Sequence changes in a minibinder against a DUF2190 domain-containing protein

The target was a DUF2190 domain-containing protein from Sphingomonadaceae.

Target sequence: MPANTLLVVTPAEEISSKKIDVGSKVKFVTIGDITEQGAVVIPRGSMVSGDITFKTGKAIGGKSGKFEVAFRTVQVRGTEYALTGVHRQEGKGNTAAALLGSILVSGRSAVMKPGDEGRAFTAAPIPY

Starting binder sequence: SEPEYSPEHREYIRLAEDAVRGGQLENFRQIMQAWIEQNPDWKDDEEGRAVMRRFEELERELQQ

A model of the two together, with the target as the first chain:
Amino acid sequence: MPANTLLVVTPAEEISSKKIDVGSKVKFVTIGDITEQGAVVIPRGSMVSGDITFKTGKAIGGKSGKFEVAFRTVQVRGTEYALTGVHRQEGKGNTAAALLGSILVSGRSAVMKPGDEGRAFTAAPIPY
Amino acid sequence: SEPEYSPEHREYIRLAEDAVRGGQLENFRQIMQAWIEQNPDWKDDEEGRAVMRRFEELERELQQ
Repeated sequence: MPANTLLVVTPAEEISSKKIDVGSKVKFVTIGDITEQGAVVIPRGSMVSGDITFKTGKAIGGKSGKFEVAFRTVQVRGTEYALTGVHRQEGKGNTAAALLGSILVSGRSAVMKPGDEGRAFTAAPIPY
Repeated sequence: SEPEYSPEHREYIRLAEDAVRGGQLENFRQIMQAWIEQNPDWKDDEEGRAVMRRFEELERELQQ
């Protein structure tokens, strides 16, 4: 399997900018089998590790929370392989803040839920 | 020093360059599409337009 191969991933559990900090580790799983010439190289449900590399909180004036995940590894049959790619998640913006400045966590945090998709890429060839 | 691309934009440019170096047309297109989905308003921003110009240059190189 060559480098730069796309892996579509989803969070293993909900990720909220309210609950994480830069340097937090987050877990994803691959959504489908990733195949090469009919062989499954990366089975669906393979564990993907990522790091939170950036976050902002919401601010006065309705600014949304944001976070970025950098994908680091996928585990395939007990071996970890390097990944690349960054996913940016943003919270819903401005309109809710006009309802008397709900400037705190509940309406403004960036949330990525199981079923939401991220895109990671293999950093090097993966033998199969 | 000069203003730099955001970390995300730089990452996608690097991925695209690697795909072109490897002759990976399909992977290049997936990389470009992923960036567009994450940056739907790229036309409204000079940095976004610059990234797209770089992708277009790389696509031309790949087809040579």

All structures and binding outcomes described here were computed predictions, and none was measured.

1. The change Glu11→Asn was made in helix 1 of the starting binder, which served as the initial reference. That design had no reliable placement on the target, so Glu11 had no assignable contacts. The predicted outcome for engagement of the target was a loss, and the change was dropped. The variant could not be placed reliably either, leaving no contacts to explain the result.

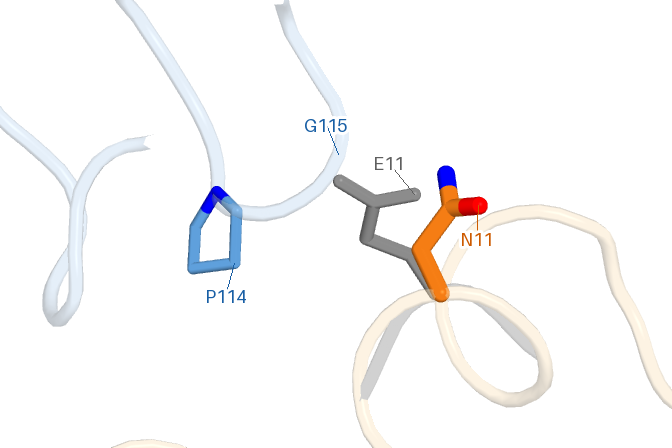
Glu11→Asn near target Pro114 and Gly115, with the old binder laid onto the new pose, the old side chain in gray, the new one in orange and target residues in blue. The close-ups each come from a single predicted structure, whose polar contacts are dashed; the description keeps to bonds found in a majority of the models.

2. Val51→Ala shortened a side chain in binder helix 3, again one with no assignable partner. This change left modelled binding about as it was, and the starting design remained the reference. The position of the binder on the target was still uncertain.

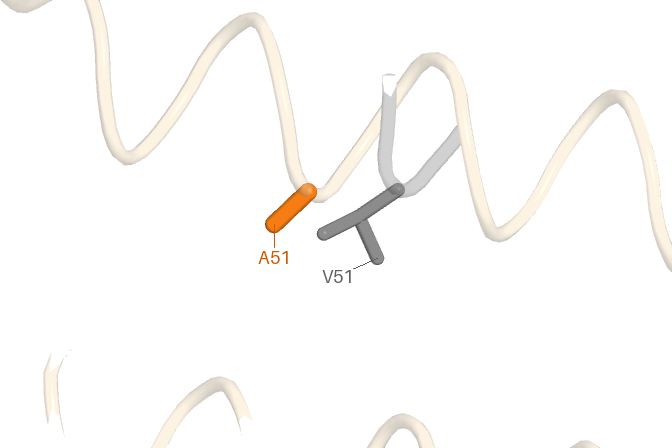
Val51→Ala, with no target residue close enough to be drawn.

3. Glu8→Phe replaced an acidic residue in helix 1, also without defined contacts, with an aromatic one. The change was predicted to strongly favor binding, and the variant became the reference. The binder now took a defined position, with Phe8 lying against target strand residues Glu68, Val86 and Arg88. The ring probably supplied an anchor by covering the valine and the nonpolar stems of the charged side chains, where glutamate may have been repelled by Glu68.

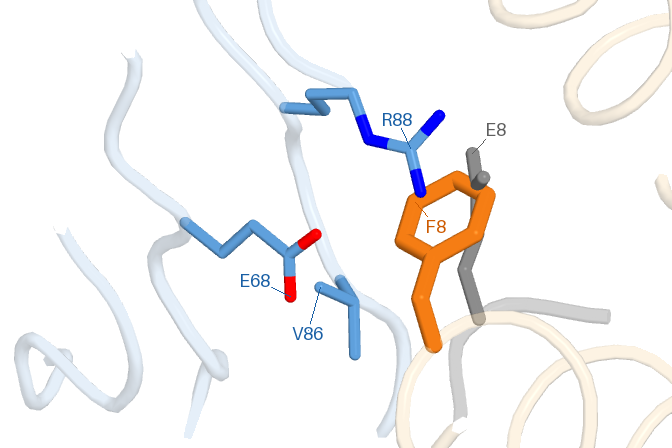
Glu8→Phe with target Glu68, Val86 and Arg88.

4. Ala19→Gly + Gln30→Tyr altered a helix 1 residue that grazed target Asn4 and a helix 2 residue that rested on target Leu6. The computed outcome was a large loss, and the reference was kept. The variant had no dependable binding geometry. Glycine may have destabilized helix 1, or tyrosine may have been too bulky beside Leu6, but these effects were not separated.

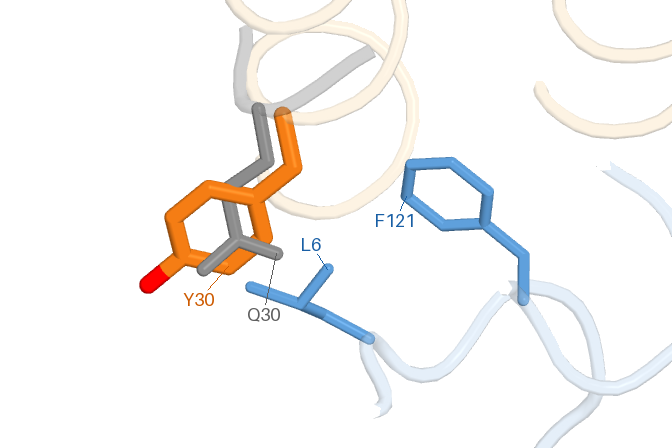
Gln30→Tyr with target Leu6 and Phe121.

5. Glu11→Phe replaced a helix 1 residue that now hydrogen-bonded to the backbone of target Gly85 and lay against Val86. The change greatly weakened predicted binding and was discarded. The binder could no longer be placed with confidence. A phenyl ring cannot form that hydrogen bond, and its bulk probably fitted poorly so close to the target backbone.

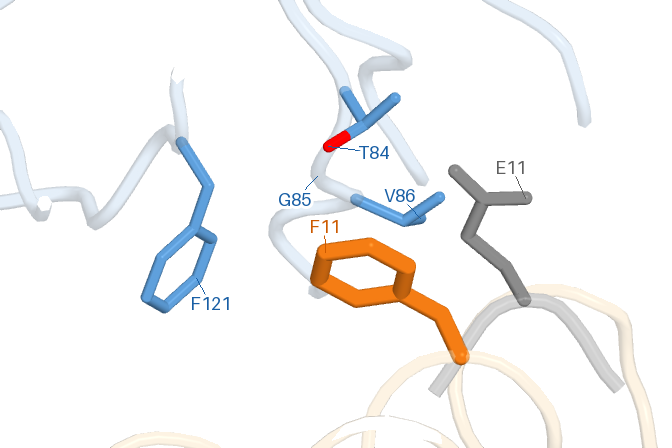
Glu11→Phe with target Thr84, Gly85, Val86 and Phe121.

6. Asn39→Asp put a negative charge on a binder loop residue that hydrogen-bonded to target Arg88. The change was predicted to disfavor binding, and the reference stood. Although aspartate can pair with arginine, Asp39 made no persistent target contact, and binder Phe8 lost its contact with target Glu68. The neutral amide apparently suited this site better, perhaps because Arg88 already had an acidic neighbor in Glu68.

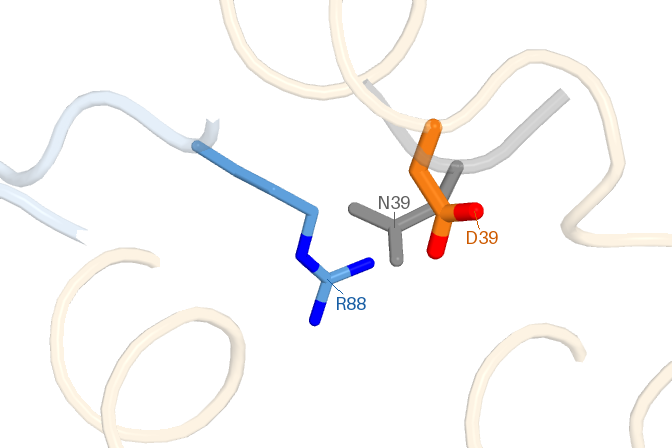
Asn39→Asp with target Arg88.

7. In Arg14→Glu + Leu25→Arg, the original helix 1 arginine only brushed target Thr84, and the helix 2 leucine had no regular partner. The predicted outcome for engagement was a loss, so neither change was kept. Neither new residue held a target contact, while binder Glu11 gained packing against target Gly85 and binder Leu15 lost it against Thr84. This suggested a small adjustment of helix 1, but the contacts did not clearly explain the decline.

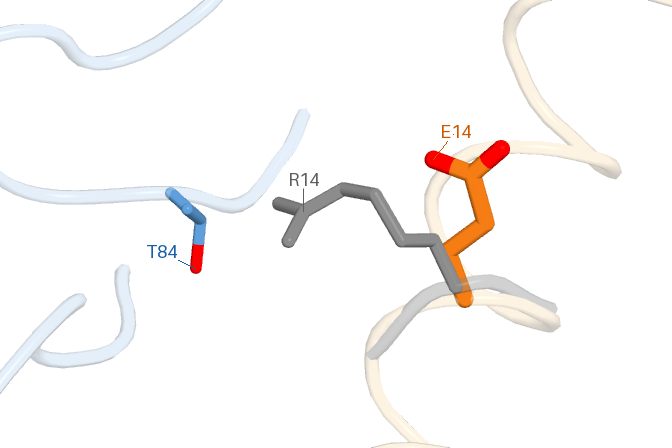
Arg14→Glu with target Thr84.

8. Asp18→Ser + Gly22→Arg changed the far end of helix 1, where Asp18 made marginal contact with target Asn4 and Gly22 made no lasting contact. The pair strengthened modelled binding and was carried forward as the reference. Ser18 hydrogen-bonded to Asn4 and Arg22 lay against target Ala3, although binder Leu15 lost contact with target Thr84. A compact hydroxyl and a long side chain plausibly improved the hold on the target's N-terminal segment, though neither could be credited alone.

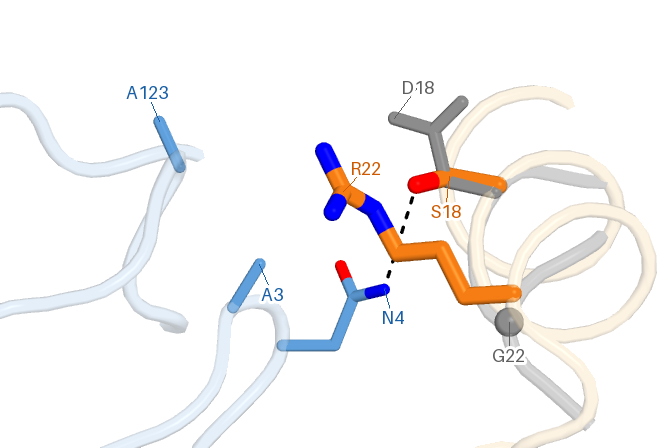
Asp18→Ser + Gly22→Arg with target Ala3, Asn4 and Ala123.

9. Arg22→Leu + Asn27→Leu replaced the arginine on target Ala3 and a helix 2 asparagine that lay against target Asn4 and hydrogen-bonded to its backbone. Together the changes were predicted to strongly disfavor binding, and both were dropped. No reliable placement remained. Leucine at position 27 could not supply the hydrogen bond, a plausible cause, but removing Arg22 may also have contributed.

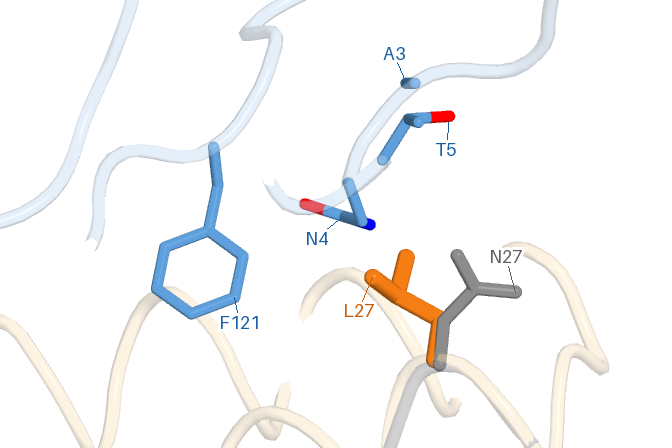
Asn27→Leu with target Ala3, Asn4, Thr5 and Phe121, the variant laid onto the earlier design's pose.

10. Ser18→His + Glu37→Gln altered the serine bonded to target Asn4 and a helix 2 glutamate that formed a salt bridge with target Arg119. The computed outcome was a large loss, leaving the reference unchanged. The binder's position again became uncertain. Histidine may have crowded Asn4, and neutral glutamine could not preserve the charge pair; either or both might have been responsible.

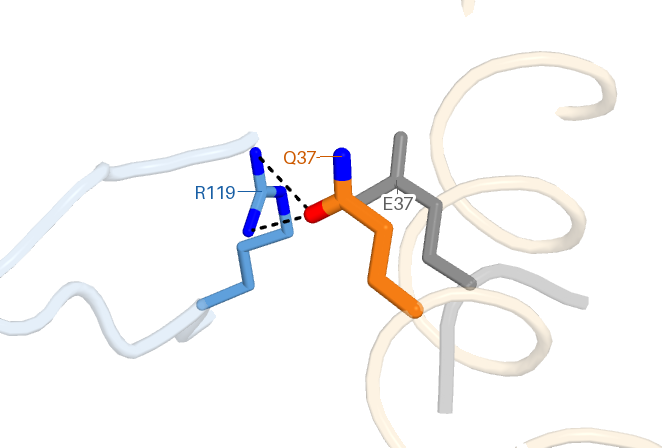
Glu37→Gln with target Arg119.

11. Leu15→Met exchanged a helix 1 side chain resting on target Phe121 for a longer, unbranched one. The change strengthened predicted binding, and this variant became the reference. Met15 retained Phe121 and also reached target Thr84 and Gly85, suggesting that it filled the patch more fully. In helix 2, Ala34 gained contact with Phe121, while Gln38 gained a hydrogen bond to the backbone of target Val86 and lost one from its own backbone to target Arg88.

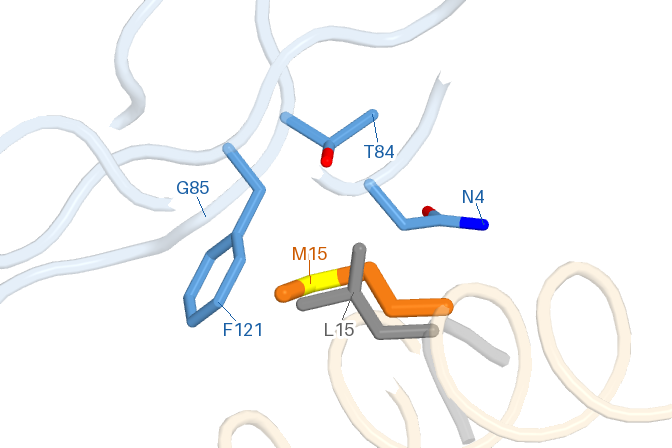
Leu15→Met with target Asn4, Thr84, Gly85 and Phe121.

12. Met15→Ile + Glu26→Arg replaced the methionine spanning target Thr84, Gly85 and Phe121, along with a helix 2 glutamate that had no stable partner. The pair was predicted to favor binding and was adopted as the reference. Ile15 kept Thr84 and Phe121, whereas Arg26 stayed off the interface. Binder Tyr12 gained packing against Phe121 but lost a hydrogen bond to the target Val86 backbone, and binder Ile31 and Ala34 lost contact with target Asn4 and Phe121, respectively. The less flexible isoleucine may have fitted better, or the charge reversal may have acted indirectly.

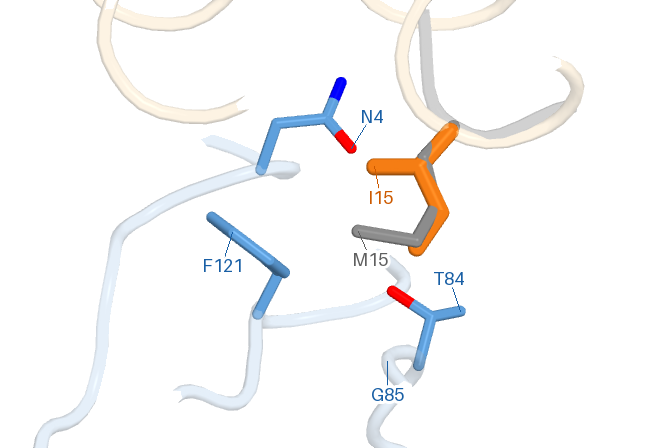
Met15→Ile with target Asn4, Thr84, Gly85 and Phe121.

13. Glu37→Asp shortened the helix 2 side chain paired with target Arg119. The predicted outcome for engagement was essentially no change, and Glu37 was retained. Asp37 preserved the salt bridge and also packed against Arg119, while binder Tyr12 lost contact with target Phe121. The site appeared to tolerate either length when the negative charge remained.

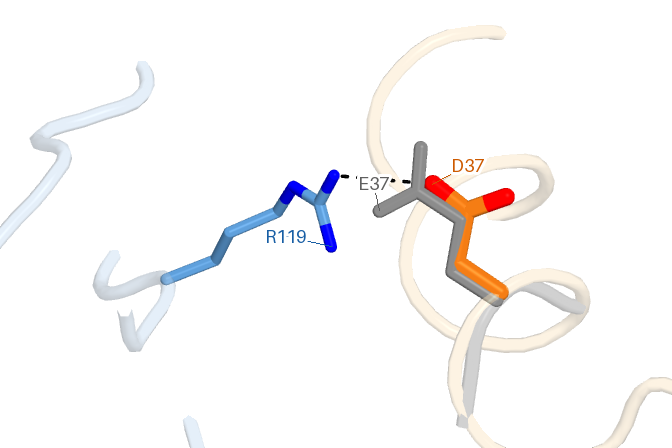
Glu37→Asp with target Arg119.

14. Ile15→Gly + Asn27→Gln removed the side chain covering target Thr84 and Phe121 and lengthened the amide bonded to the target Asn4 backbone. The changes greatly weakened modelled binding and were not kept. The binder shifted, with Gly15 only skimming Asn4 and Phe121, and Gln27 skimming target Thr5 and Leu6. Binder Phe8 left target Glu68 and Arg88, binder Glu11 moved from target Val86 to Thr84 and Phe121, and binder Arg22 reached target Pro2. Lost nonpolar bulk and a misplaced amide could each have unseated the helices.

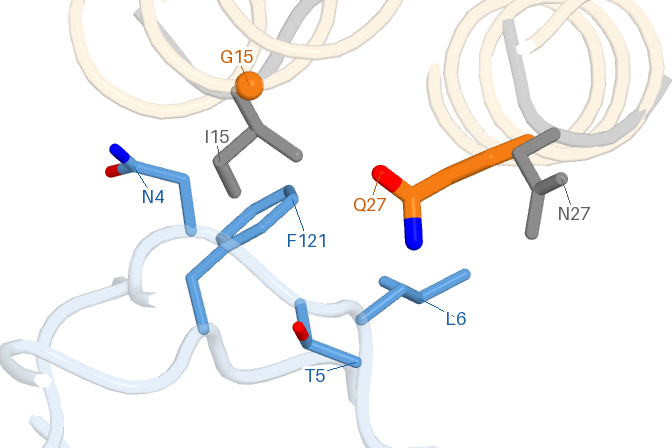
Ile15→Gly + Asn27→Gln with target Asn4, Thr5, Leu6 and Phe121, the old binder laid onto the new pose.

15. Arg14→Lys + Asn39→Gln made conservative replacements of the helix 1 residue grazing target Thr84 and the loop residue bonded to target Arg88. The pair was predicted to disfavor binding, and the reference stood. Lys14 had no persistent contact, Gln39 only brushed Arg88, and binder Tyr12 lost contact with target Phe121. Taken with variant 6, this suggested that position 39 depended on both the length and the neutrality of asparagine, although an effect of Lys14 was not excluded.

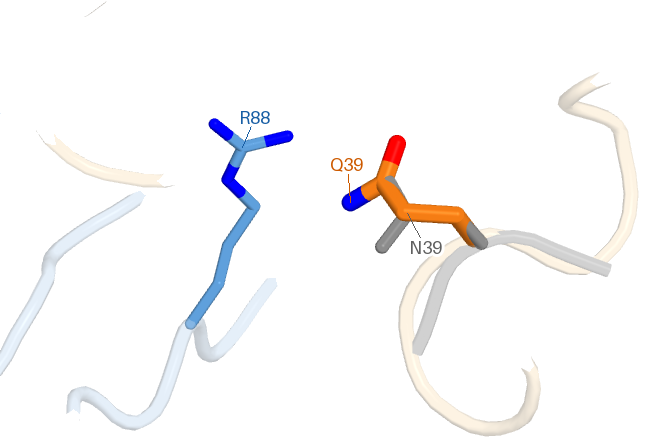
Asn39→Gln with target Arg88.

16. Phe8→Val + Ile15→Pro changed the helix 1 residues covering target Glu68, Val86 and Arg88 and target Thr84 and Phe121, respectively. The computed outcome was a large loss, and the variant was discarded. Val8 reached only Arg88, and Pro15 lay against target Asn4 and Phe121. Binder Asn27 gained a hydrogen bond to the target Ala3 backbone, but binder Glu11 lost its bond to target Gly85, and binder Tyr12 and Arg22 lost packing against Val86 and Ala3. Valine was probably too small, and proline may have distorted the helix.

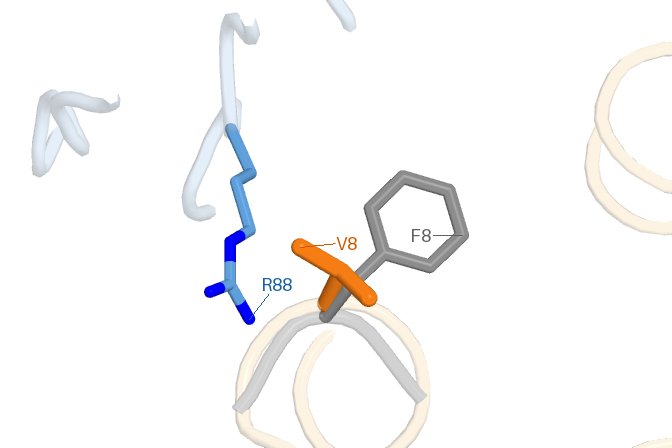
Phe8→Val with target Arg88, the old binder laid onto the new pose.

17. Ile15→Val + Ser18→Ala trimmed a methyl group from the residue on target Thr84 and Phe121 and removed the hydroxyl bonded to target Asn4. The pair greatly weakened predicted binding and was dropped. Val15 held only Phe121, and Ala18 scarcely reached Asn4. With no contact changes seen elsewhere, the decline probably reflected the missing packing, the missing hydrogen bond, or both.

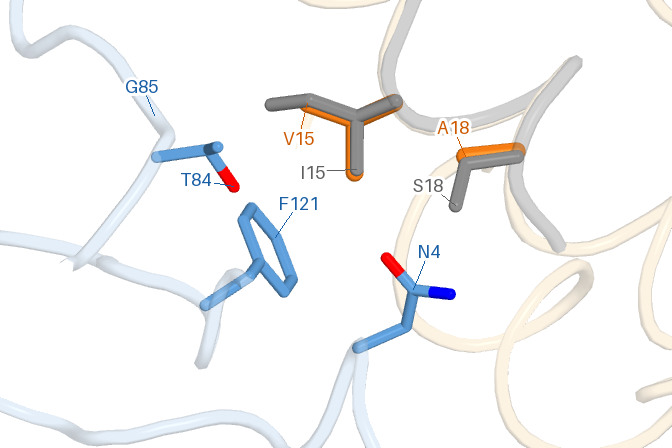
Ile15→Val + Ser18→Ala with target Asn4, Thr84, Gly85 and Phe121.

18. Phe8→Arg + Glu11→Asp replaced the ring on target Glu68, Val86 and Arg88 and shortened the glutamate that lay along target Gly85 and Val86. The changes were predicted to disfavor binding, and the reference was kept. Arg8 formed a salt bridge with Glu68, but lost Val86 and sat near the like charge of Arg88. Asp11 touched Val86 without bonding to the Gly85 backbone. Binder Tyr12 lost Val86 and target Phe121, and binder Gln38 lost its bond to Val86. The new charge pair apparently did not offset these costs.

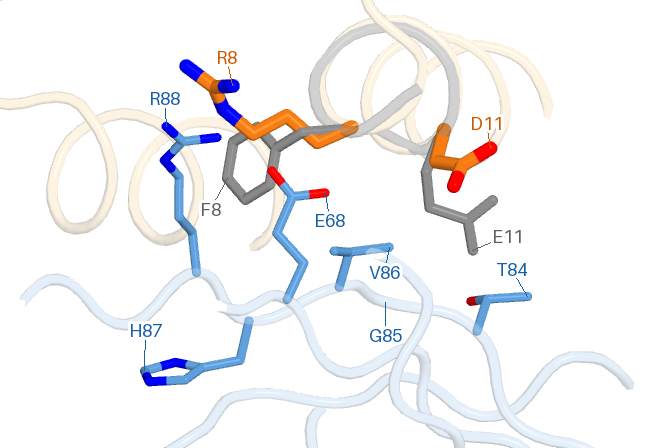
Phe8→Arg + Glu11→Asp with target Glu68 and Thr84 through Arg88.

19. Phe8→Leu + Asn27→Thr put smaller residues in place of the ring on target Glu68, Val86 and Arg88 and the amide bonded to the target Asn4 backbone. The predicted outcome for engagement was a loss, and neither change was adopted. Leu8 kept Val86 and Arg88 but missed Glu68, Thr27 touched Asn4 without the hydrogen bond, and binder Tyr12 lost Val86. Each replacement seemed to reproduce only part of its predecessor's role.

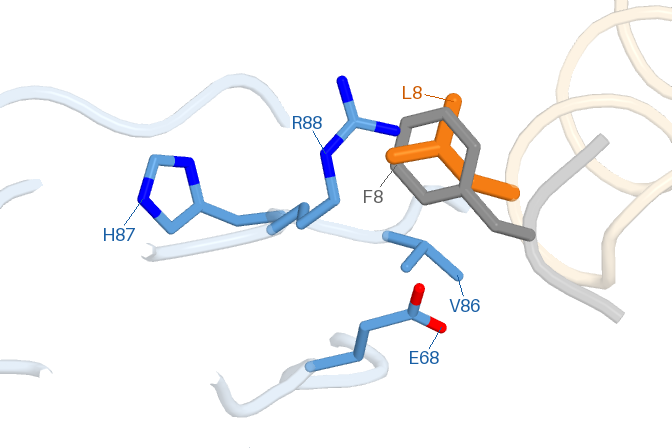
Phe8→Leu with target Glu68, Val86, His87 and Arg88.

The best design overall was variant 12, which carried Glu8→Phe + Leu15→Ile + Asp18→Ser + Gly22→Arg + Glu26→Arg relative to the start. It was predicted to bind far better than the starting design, and its interface was modelled with confidence.

Final binder sequence: SEPEYSPFHREYIRIAESAVRRGQLRNFRQIMQAWIEQNPDWKDDEEGRAVMRRFEELERELQQ

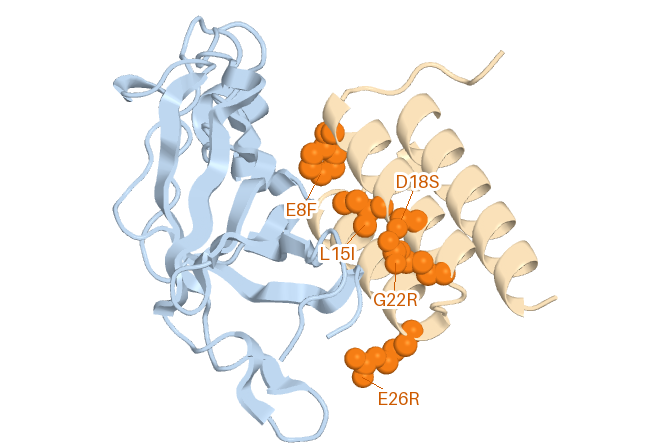
The whole final complex, with the target in pale blue, the binder in pale orange and side chains that differ from the start as orange spheres.

The predictions favored a binder with nonpolar anchors on helix 1. Phenylalanine at position 8, spanning target Glu68, Val86 and Arg88, gave the only large gain from a single change. Position 15 was best served by isoleucine or methionine, which reached both target Thr84 and Phe121. Binder Tyr12 and Ile31 also lay against Phe121 in the final model, but were never varied.

Around these anchors, the predictions favored polar side chains of particular lengths: Glu11 for the target Gly85 backbone, Ser18 and Asn27 for target Asn4, Asn39 for target Arg88, and either acidic residue at position 37 for target Arg119. Binder Arg22 covered target Ala3, while the unvaried Gln24 and Gln38 added hydrogen bonds to the target backbone.

The predictions disfavored phenylalanine at binder position 11 and aspartate at 39, each tested alone. On the less direct evidence of paired changes, they also argued against a smaller or positively charged residue at 8, against glycine, proline or valine at 15, and against replacements that gave up the hydrogen bonds at 11, 18, 27 or 39.